Biochemist: The target is a YybH family protein from Hyphomicrobium, possibly just one domain of it.

Target sequence: MADFQDFAAQWDRLFNAGDLSKLETLYASGASVIPAGGAPAKGPSEIGKFFAGVRSNGLTRHEIAVKSLAERGDTVVATGTWALSGANSAGEAQAFGGNWVNVLGREGDAWKILLHTWN

Starting nanobody, numbered sequentially along the chain: QVQLVESGGGLVQAGGSLRLSCAASGSTSSIFEVGWYRQAPGKERELVAAILIDFGLYYYADSVKGRFTISRDNAKNTVYLQMNSLKPEDTAVYYCAADDQRRRTIYWGQGTQVTVSS

A model of the two together, with the target as the first chain:
Amino acid sequence: MADFQDFAAQWDRLFNAGDLSKLETLYASGASVIPAGGAPAKGPSEIGKFFAGVRSNGLTRHEIAVKSLAERGDTVVATGTWALSGANSAGEAQAFGGNWVNVLGREGDAWKILLHTWN
Amino acid sequence: QVQLVESGGGLVQAGGSLRLSCAASGSTSSIFEVGWYRQAPGKERELVAAILIDFGLYYYADSVKGRFTISRDNAKNTVYLQMNSLKPEDTAVYYCAADDQRRRTIYWGQGTQVTVSS
Repeated sequence: MADFQDFAAQWDRLFNAGDLSKLETLYASGASVIPAGGAPAKGPSEIGKFFAGVRSNGLTRHEIAVKSLAERGDTVVATGTWALSGANSAGEAQAFGGNWVNVLGREGDAWKILLHTWN
Repeated sequence: QVQLVESGGGLVQAGGSLRLSCAASGSTSSIFEVGWYRQAPGKERELVAAILIDFGLYYYADSVKGRFTISRDNAKNTVYLQMNSLKPEDTAVYYCAADDQRRRTIYWGQGTQVTVSS
């Protein structure tokens, strides 16, 4: 739990800072991000572009909470809640939120996201 | 310039359903967020539902959760609001709005009237 809390905090810091090139490194080479009702983004480069698109719509403040972990060998299934906020073109606050799932594996000594989806 | 045309409004009895459509035309390639707003007589306009197209981000006002569904036809520049289990308090003019963050502009449709009779 504590190790994964640090990983989750790192994801938030990188997204919130707009450091998407480093955010991409948290994903495995064959990883998928599957937005609710949208096409998968496959591989770190597409995933980085996906999150760049989110930020370009004014949604730049992200906060996640880790709620559960299930370990099976070198694989972790993590779930939790997320909130994402920013301002629309008129400067009015807007906020989104939901539940997320990450499936993680190891690449060497590093955790990597294999699958990331939410509702 | 982006133009939005709403359709699908009308008169319906309580408990009924309507599907609103918002067709977008013009320079739409930088439009990634579409929202439905409503304004009842004597009230302020309120956001009812929103979608960031292709990003899996959805918003619903508490008063419509479980009854209304926003969706997009991937083959068309059209966003829908499916409105089920309609109540008299849903009576309002419904507006489609498209947020273009690159141009820092929100485009509005002309509105479509929804009237729910008891």

What is the site like?

Structural biologist: It spans a helical stretch bearing Phe50, Val54 and Asn57, strands bearing Trp82, Gln94, Phe96 and Trp118, and loops around Ala36 and Ser89. All structures and outcomes here are computer predictions, not measurements.

Biochemist: Is the binder's p.Asp99His variant worth pursuing?

Structural biologist: No, it is predicted to bind worse, so the starting design remains the reference. In CDR3, Asp99 sits against target Ser89, hydrogen-bonding to its side chain and backbone. Histidine gives no reliable pose, perhaps because its ring cannot reproduce the compact carboxylate's bonds.

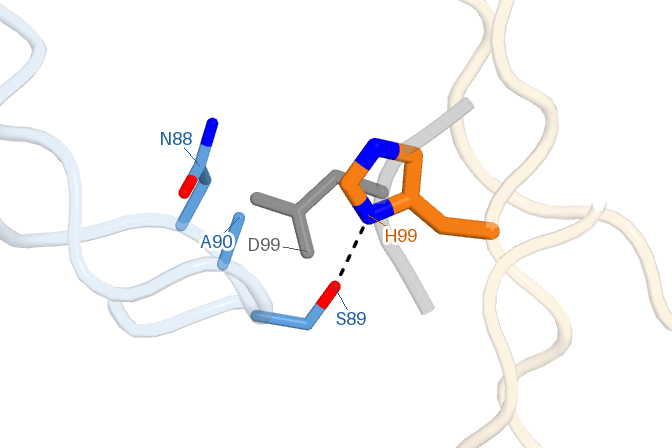
The p.Asp99His change near target Asn88, Ser89 and Ala90, with the old side chain gray, the new orange and target residues blue. Only one of the repeated predictions is pictured each time, with dashes for its possible hydrogen bonds; the description keeps to bonds found in a majority of the models.

Biochemist: If you tried p.Gln101Arg, what would you anticipate?

Structural biologist: An improvement in predicted binding, making this the reference. CDR3's Gln101 hydrogen-bonds to the backbone of target Asn57 and Ala87. Arginine keeps the Asn57 bond and contact with Asn88, and trades the Ala87 bond for one to Gln94. Its longer reach may outweigh the loss of binder Asp100's backbone bond to target Ser89.

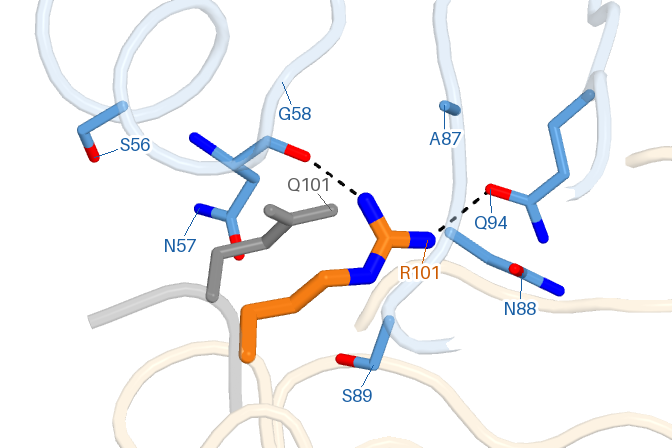
The p.Gln101Arg change with target Asn57, Ala87, Asn88 and Gln94.

Biochemist: How does p.Tyr59Thr change affinity?

Structural biologist: The prediction raises it, and the change is carried forward. Tyr59, in CDR2, rests against target Phe96. Threonine preserves that contact and adds a hydrogen bond to the backbone of target Ala95, so a short polar residue seems to suit this strand better.

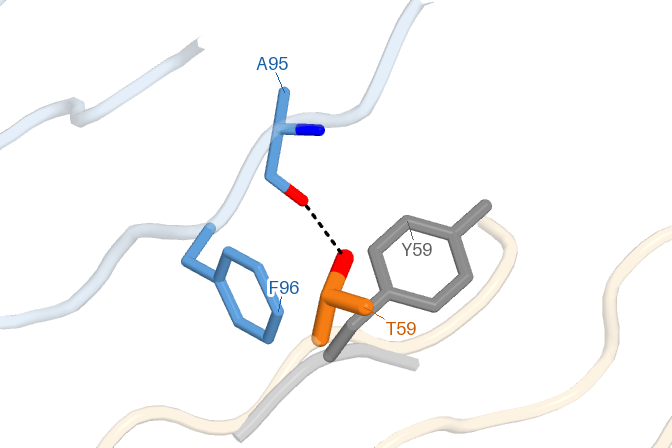
The p.Tyr59Thr change with target Ala95 and Phe96.

Biochemist: Is p.Asp99His worth pursuing on this reference?

Structural biologist: No, here it is predicted to bind far worse. Aspartate's bonds to target Ser89 again give way to an uncertain pose, suggesting that this anchor still matters alongside binder Arg101 and Thr59.

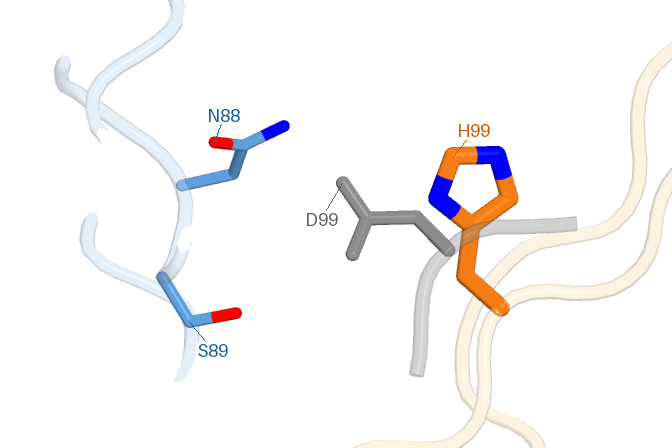
The p.Asp99His change with target Asn88 and Ser89.

Biochemist: What would you anticipate from p.Glu33Gln?

Structural biologist: A large improvement in predicted binding, giving a new reference. Either residue at this CDR1 position hydrogen-bonds to target Gln94, but the neutral amide can donate as well as accept, and may be cheaper to bury. Meanwhile, binder Ala50 gains contact with target Phe96, and binder Ile106 with target Asn88. Binder Arg101 gives up its bonds to target Asn57 and Gln94 and its packing against Asn88, while gaining a bond to the Ala87 backbone. The benefit may partly lie in this rearrangement.

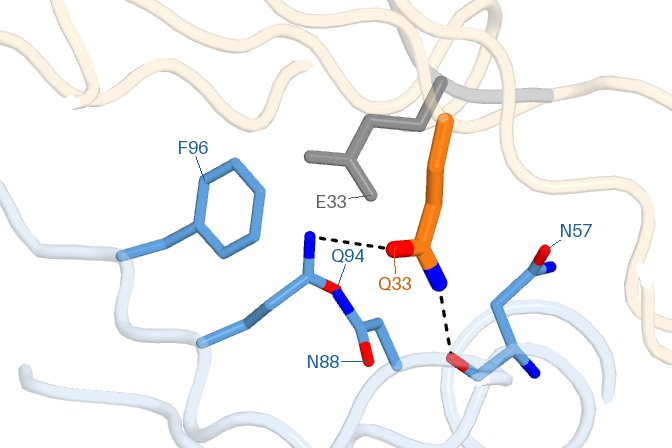
The p.Glu33Gln change with target Asn57, Asn88, Gln94 and Phe96.

Biochemist: What does p.Gly56Phe do to affinity?

Structural biologist: It lowers predicted affinity sharply. The backbone of CDR2's Gly56 hydrogen-bonds to target Trp118. Phenylalanine instead lies along the target loop from Pro35 to Gly38, and binder Leu57 loses target Leu84. The new contacts apparently cannot repay the disturbance to CDR2.

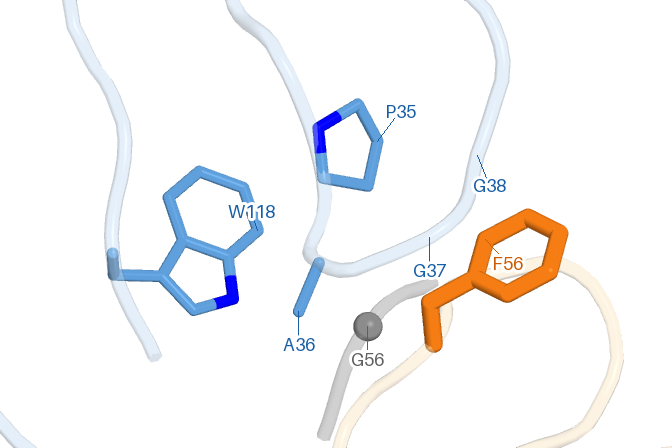
The p.Gly56Phe change with target Pro35 through Gly38 and Trp118.

Biochemist: Is p.Leu52Ile worth pursuing?

Structural biologist: No, modelled binding is far worse. Leu52, in CDR2, lies against target Asn57, whereas isoleucine meets target Leu59 and Phe96. Binder Ala50 also loses Phe96, and binder Arg101 loses Asn57. Branching nearer the backbone may disrupt the fit, even at equal size.

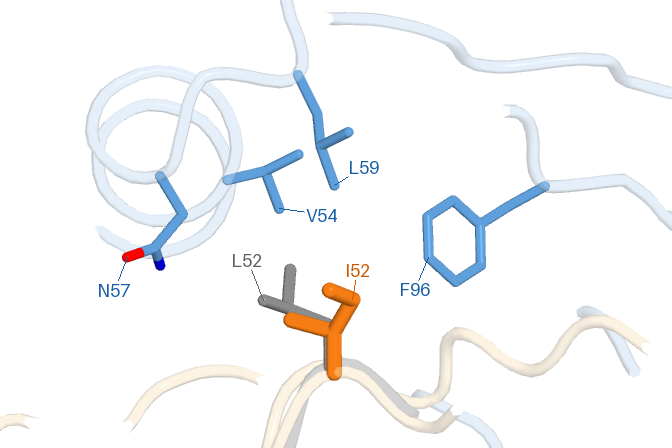
The p.Leu52Ile change with target Val54, Asn57, Leu59 and Phe96.

Biochemist: If you tried p.Tyr58Phe, what would you expect?

Structural biologist: Essentially no change in predicted binding, so the reference keeps tyrosine. Either ring at this CDR2 position rests on target Ala36, suggesting the hydroxyl is dispensable. A new bond from binder Arg72 to the backbone of target Gly37 brings no evident net gain.

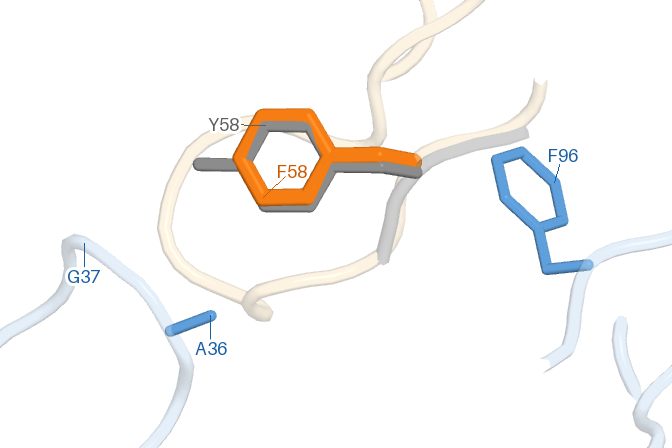
The p.Tyr58Phe change with target Ala36, Gly37 and Phe96.

Biochemist: How does p.Arg101Leu affect affinity?

Structural biologist: It is predicted to lower it. In the reference, Arg101 lies against target Asn57 and hydrogen-bonds to the backbone of Ala87 and Asn88. Leucine retains the Asn57 contact, but its hydrocarbon side chain cannot supply those bonds, which probably explains the decline.

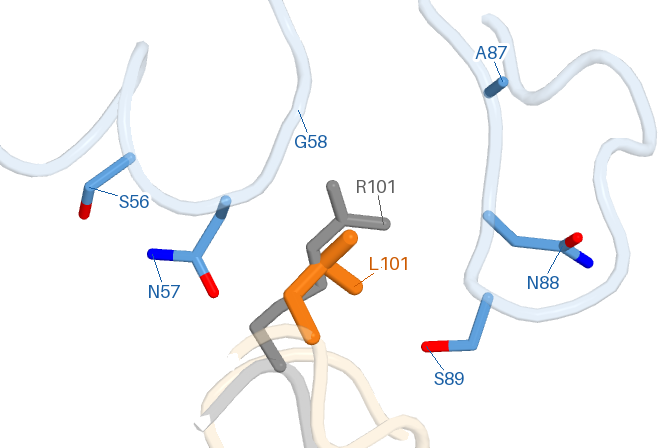
The p.Arg101Leu change with target Asn57, Ala87 and Asn88.

Biochemist: Is the p.Gly56Asn variant worth pursuing?

Structural biologist: No, it is predicted to bind far worse. Glycine's backbone bond to target Trp118 gives way to a complex with no dependable pose. Even a modest polar side chain seems hard to accommodate.

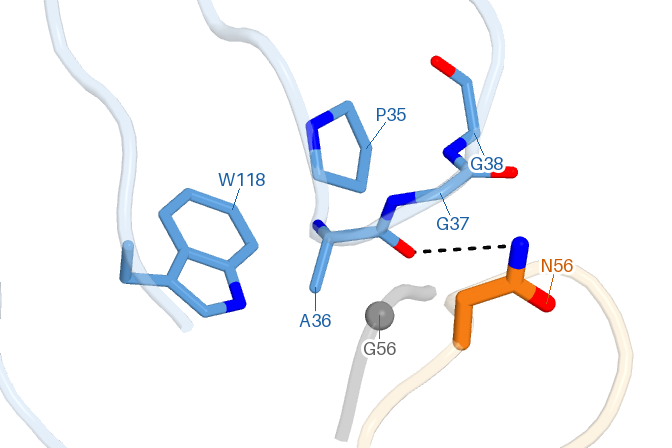
The p.Gly56Asn change with target Pro35 through Gly38 and Trp118.

Biochemist: And what would you anticipate from p.Gly56Leu?

Structural biologist: A steep decline in predicted binding, with no trustworthy pose to show whether the bond to target Trp118 survives. Aromatic, polar and aliphatic replacements all fare badly, suggesting that this position needs glycine's small size or backbone freedom.

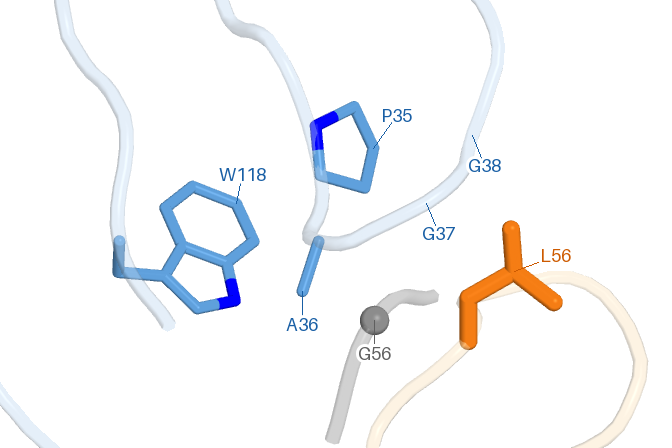
The p.Gly56Leu change with target Pro35 through Gly38 and Trp118.

Biochemist: How does p.Arg101Lys change affinity?

Structural biologist: The prediction leaves it about unchanged, and arginine stays. Lysine keeps the contact with target Asn57 and the Ala87 backbone bond, though not the Asn88 bond. Taken with glutamine and leucine, this suggests that a long, positively charged hydrogen-bond donor fits best.

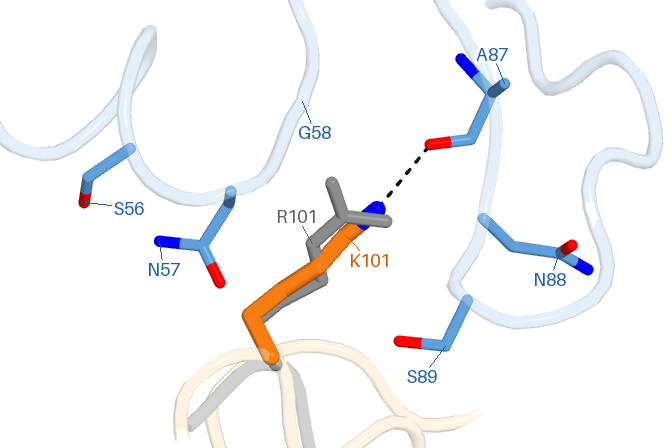
The p.Arg101Lys change with target Asn57, Ala87 and Asn88.

Biochemist: Is p.Leu52Asn worth pursuing?

Structural biologist: No, computed binding is far worse. Leucine sits against target Asn57, but asparagine yields no convincing pose. Given the isoleucine result, both leucine's shape and its nonpolar character probably matter.

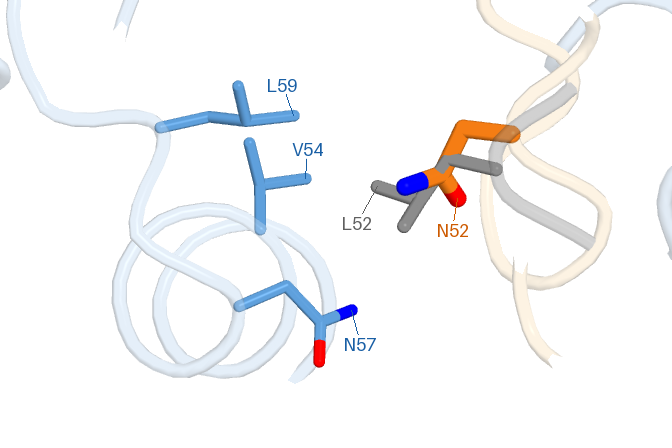
The p.Leu52Asn change with target Val54, Asn57 and Leu59.

Biochemist: What would you expect if you tried p.Ile51Pro?

Structural biologist: A large decline in predicted binding. Ile51, at the start of CDR2, only grazes target Phe96, yet the proline design has no reliable pose. Proline lacks a backbone amide hydrogen and restricts the chain, so it may distort the support for this loop.

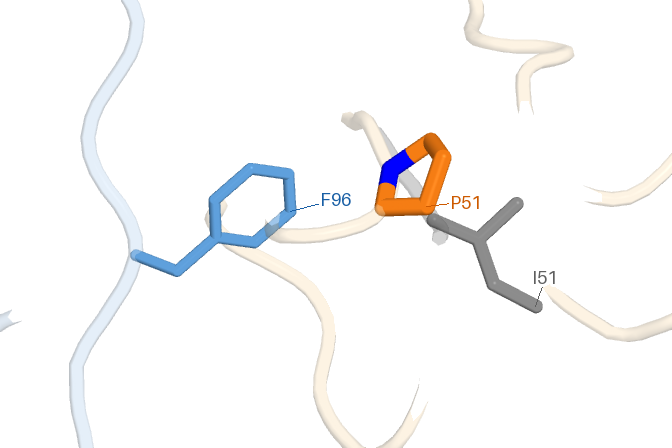
The p.Ile51Pro variant laid onto the reference's pose, with target Phe96.

Biochemist: What does p.Asp100Tyr do to affinity?

Structural biologist: It is predicted to lower it greatly. CDR3's Asp100 just brushes target Ser89, and tyrosine makes no consistent target contact, while binder Ala50 loses target Phe96. These contacts hardly explain so large a drop; aspartate may help shape CDR3.

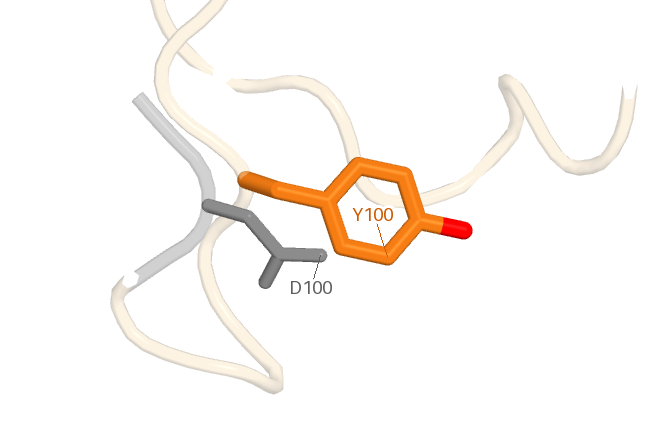
The p.Asp100Tyr change, with no target residue near enough to be drawn.

Biochemist: Is p.Phe55Val worth pursuing?

Structural biologist: No, it is predicted to bind far worse. CDR2's Phe55 covers target Phe50, Gly53 and Val54, and valine no longer reaches Gly53. Binder Leu52 shifts from target Asn57 to Leu59 and Phe96, while binder Leu57 and Tyr58 lose target Leu84 and Ala36, respectively. The broad ring probably helps seat the whole loop.

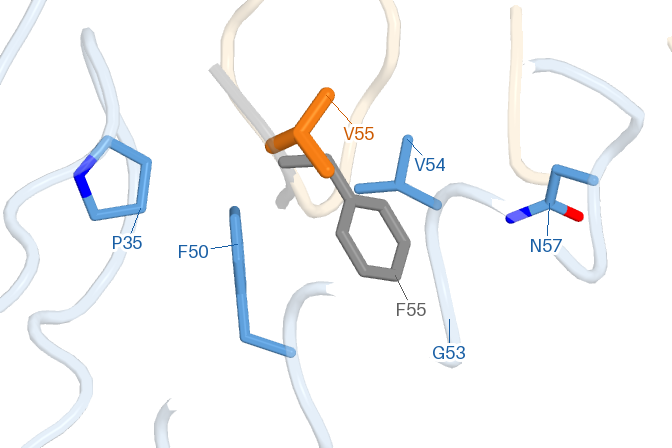
The p.Phe55Val change with target Phe50, Gly53 and Val54.

Biochemist: Which design comes out best overall?

Structural biologist: The one carrying p.Glu33Gln + p.Tyr59Thr + p.Gln101Arg. It is predicted to bind far better than the start, with a confidently modelled interface.

Final sequence: QVQLVESGGGLVQAGGSLRLSCAASGSTSSIFQVGWYRQAPGKERELVAAILIDFGLYTYADSVKGRFTISRDNAKNTVYLQMNSLKPEDTAVYYCAADDRRRRTIYWGQGTQVTVSS

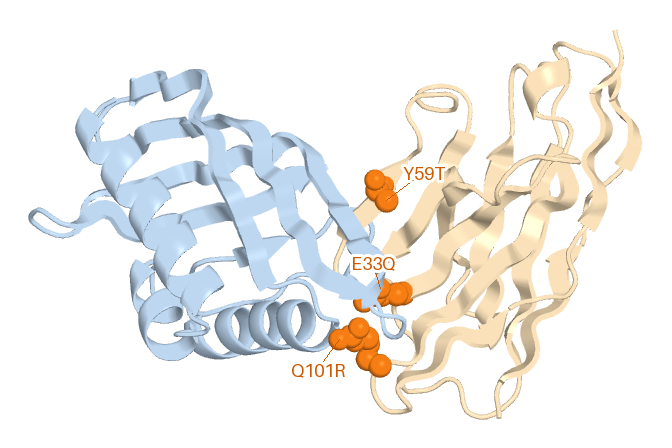
The final complex, with the target pale blue, the binder pale orange and the side chains that differ from the start as orange spheres.

Biochemist: So what does this target want from a binder?

Structural biologist: The predictions favor a closely fitted, largely nonpolar CDR2: Phe55 on the target helix, Leu52 against target Asn57, and Gly56 bonding through its backbone to target Trp118. Binder Leu57 covers target Trp82, Leu84 and Phe96, though no change tests it. Position 58 accepts tyrosine or phenylalanine against target Ala36.

Around that core, they favor well-placed hydrogen bonds: neutral Gln33 to target Gln94, short Thr59 to the target's Ala95 backbone, Asp99 to target Ser89, and arginine or lysine at 101 to the target backbone around Ala87.

They argue against adding a side chain at binder position 56, shrinking Phe55, altering Leu52's shape or polarity, and putting histidine at 99 or leucine at 101. Proline at 51 and tyrosine at 100 are also disfavored, so a residue that scarcely meets the target is not necessarily free to change.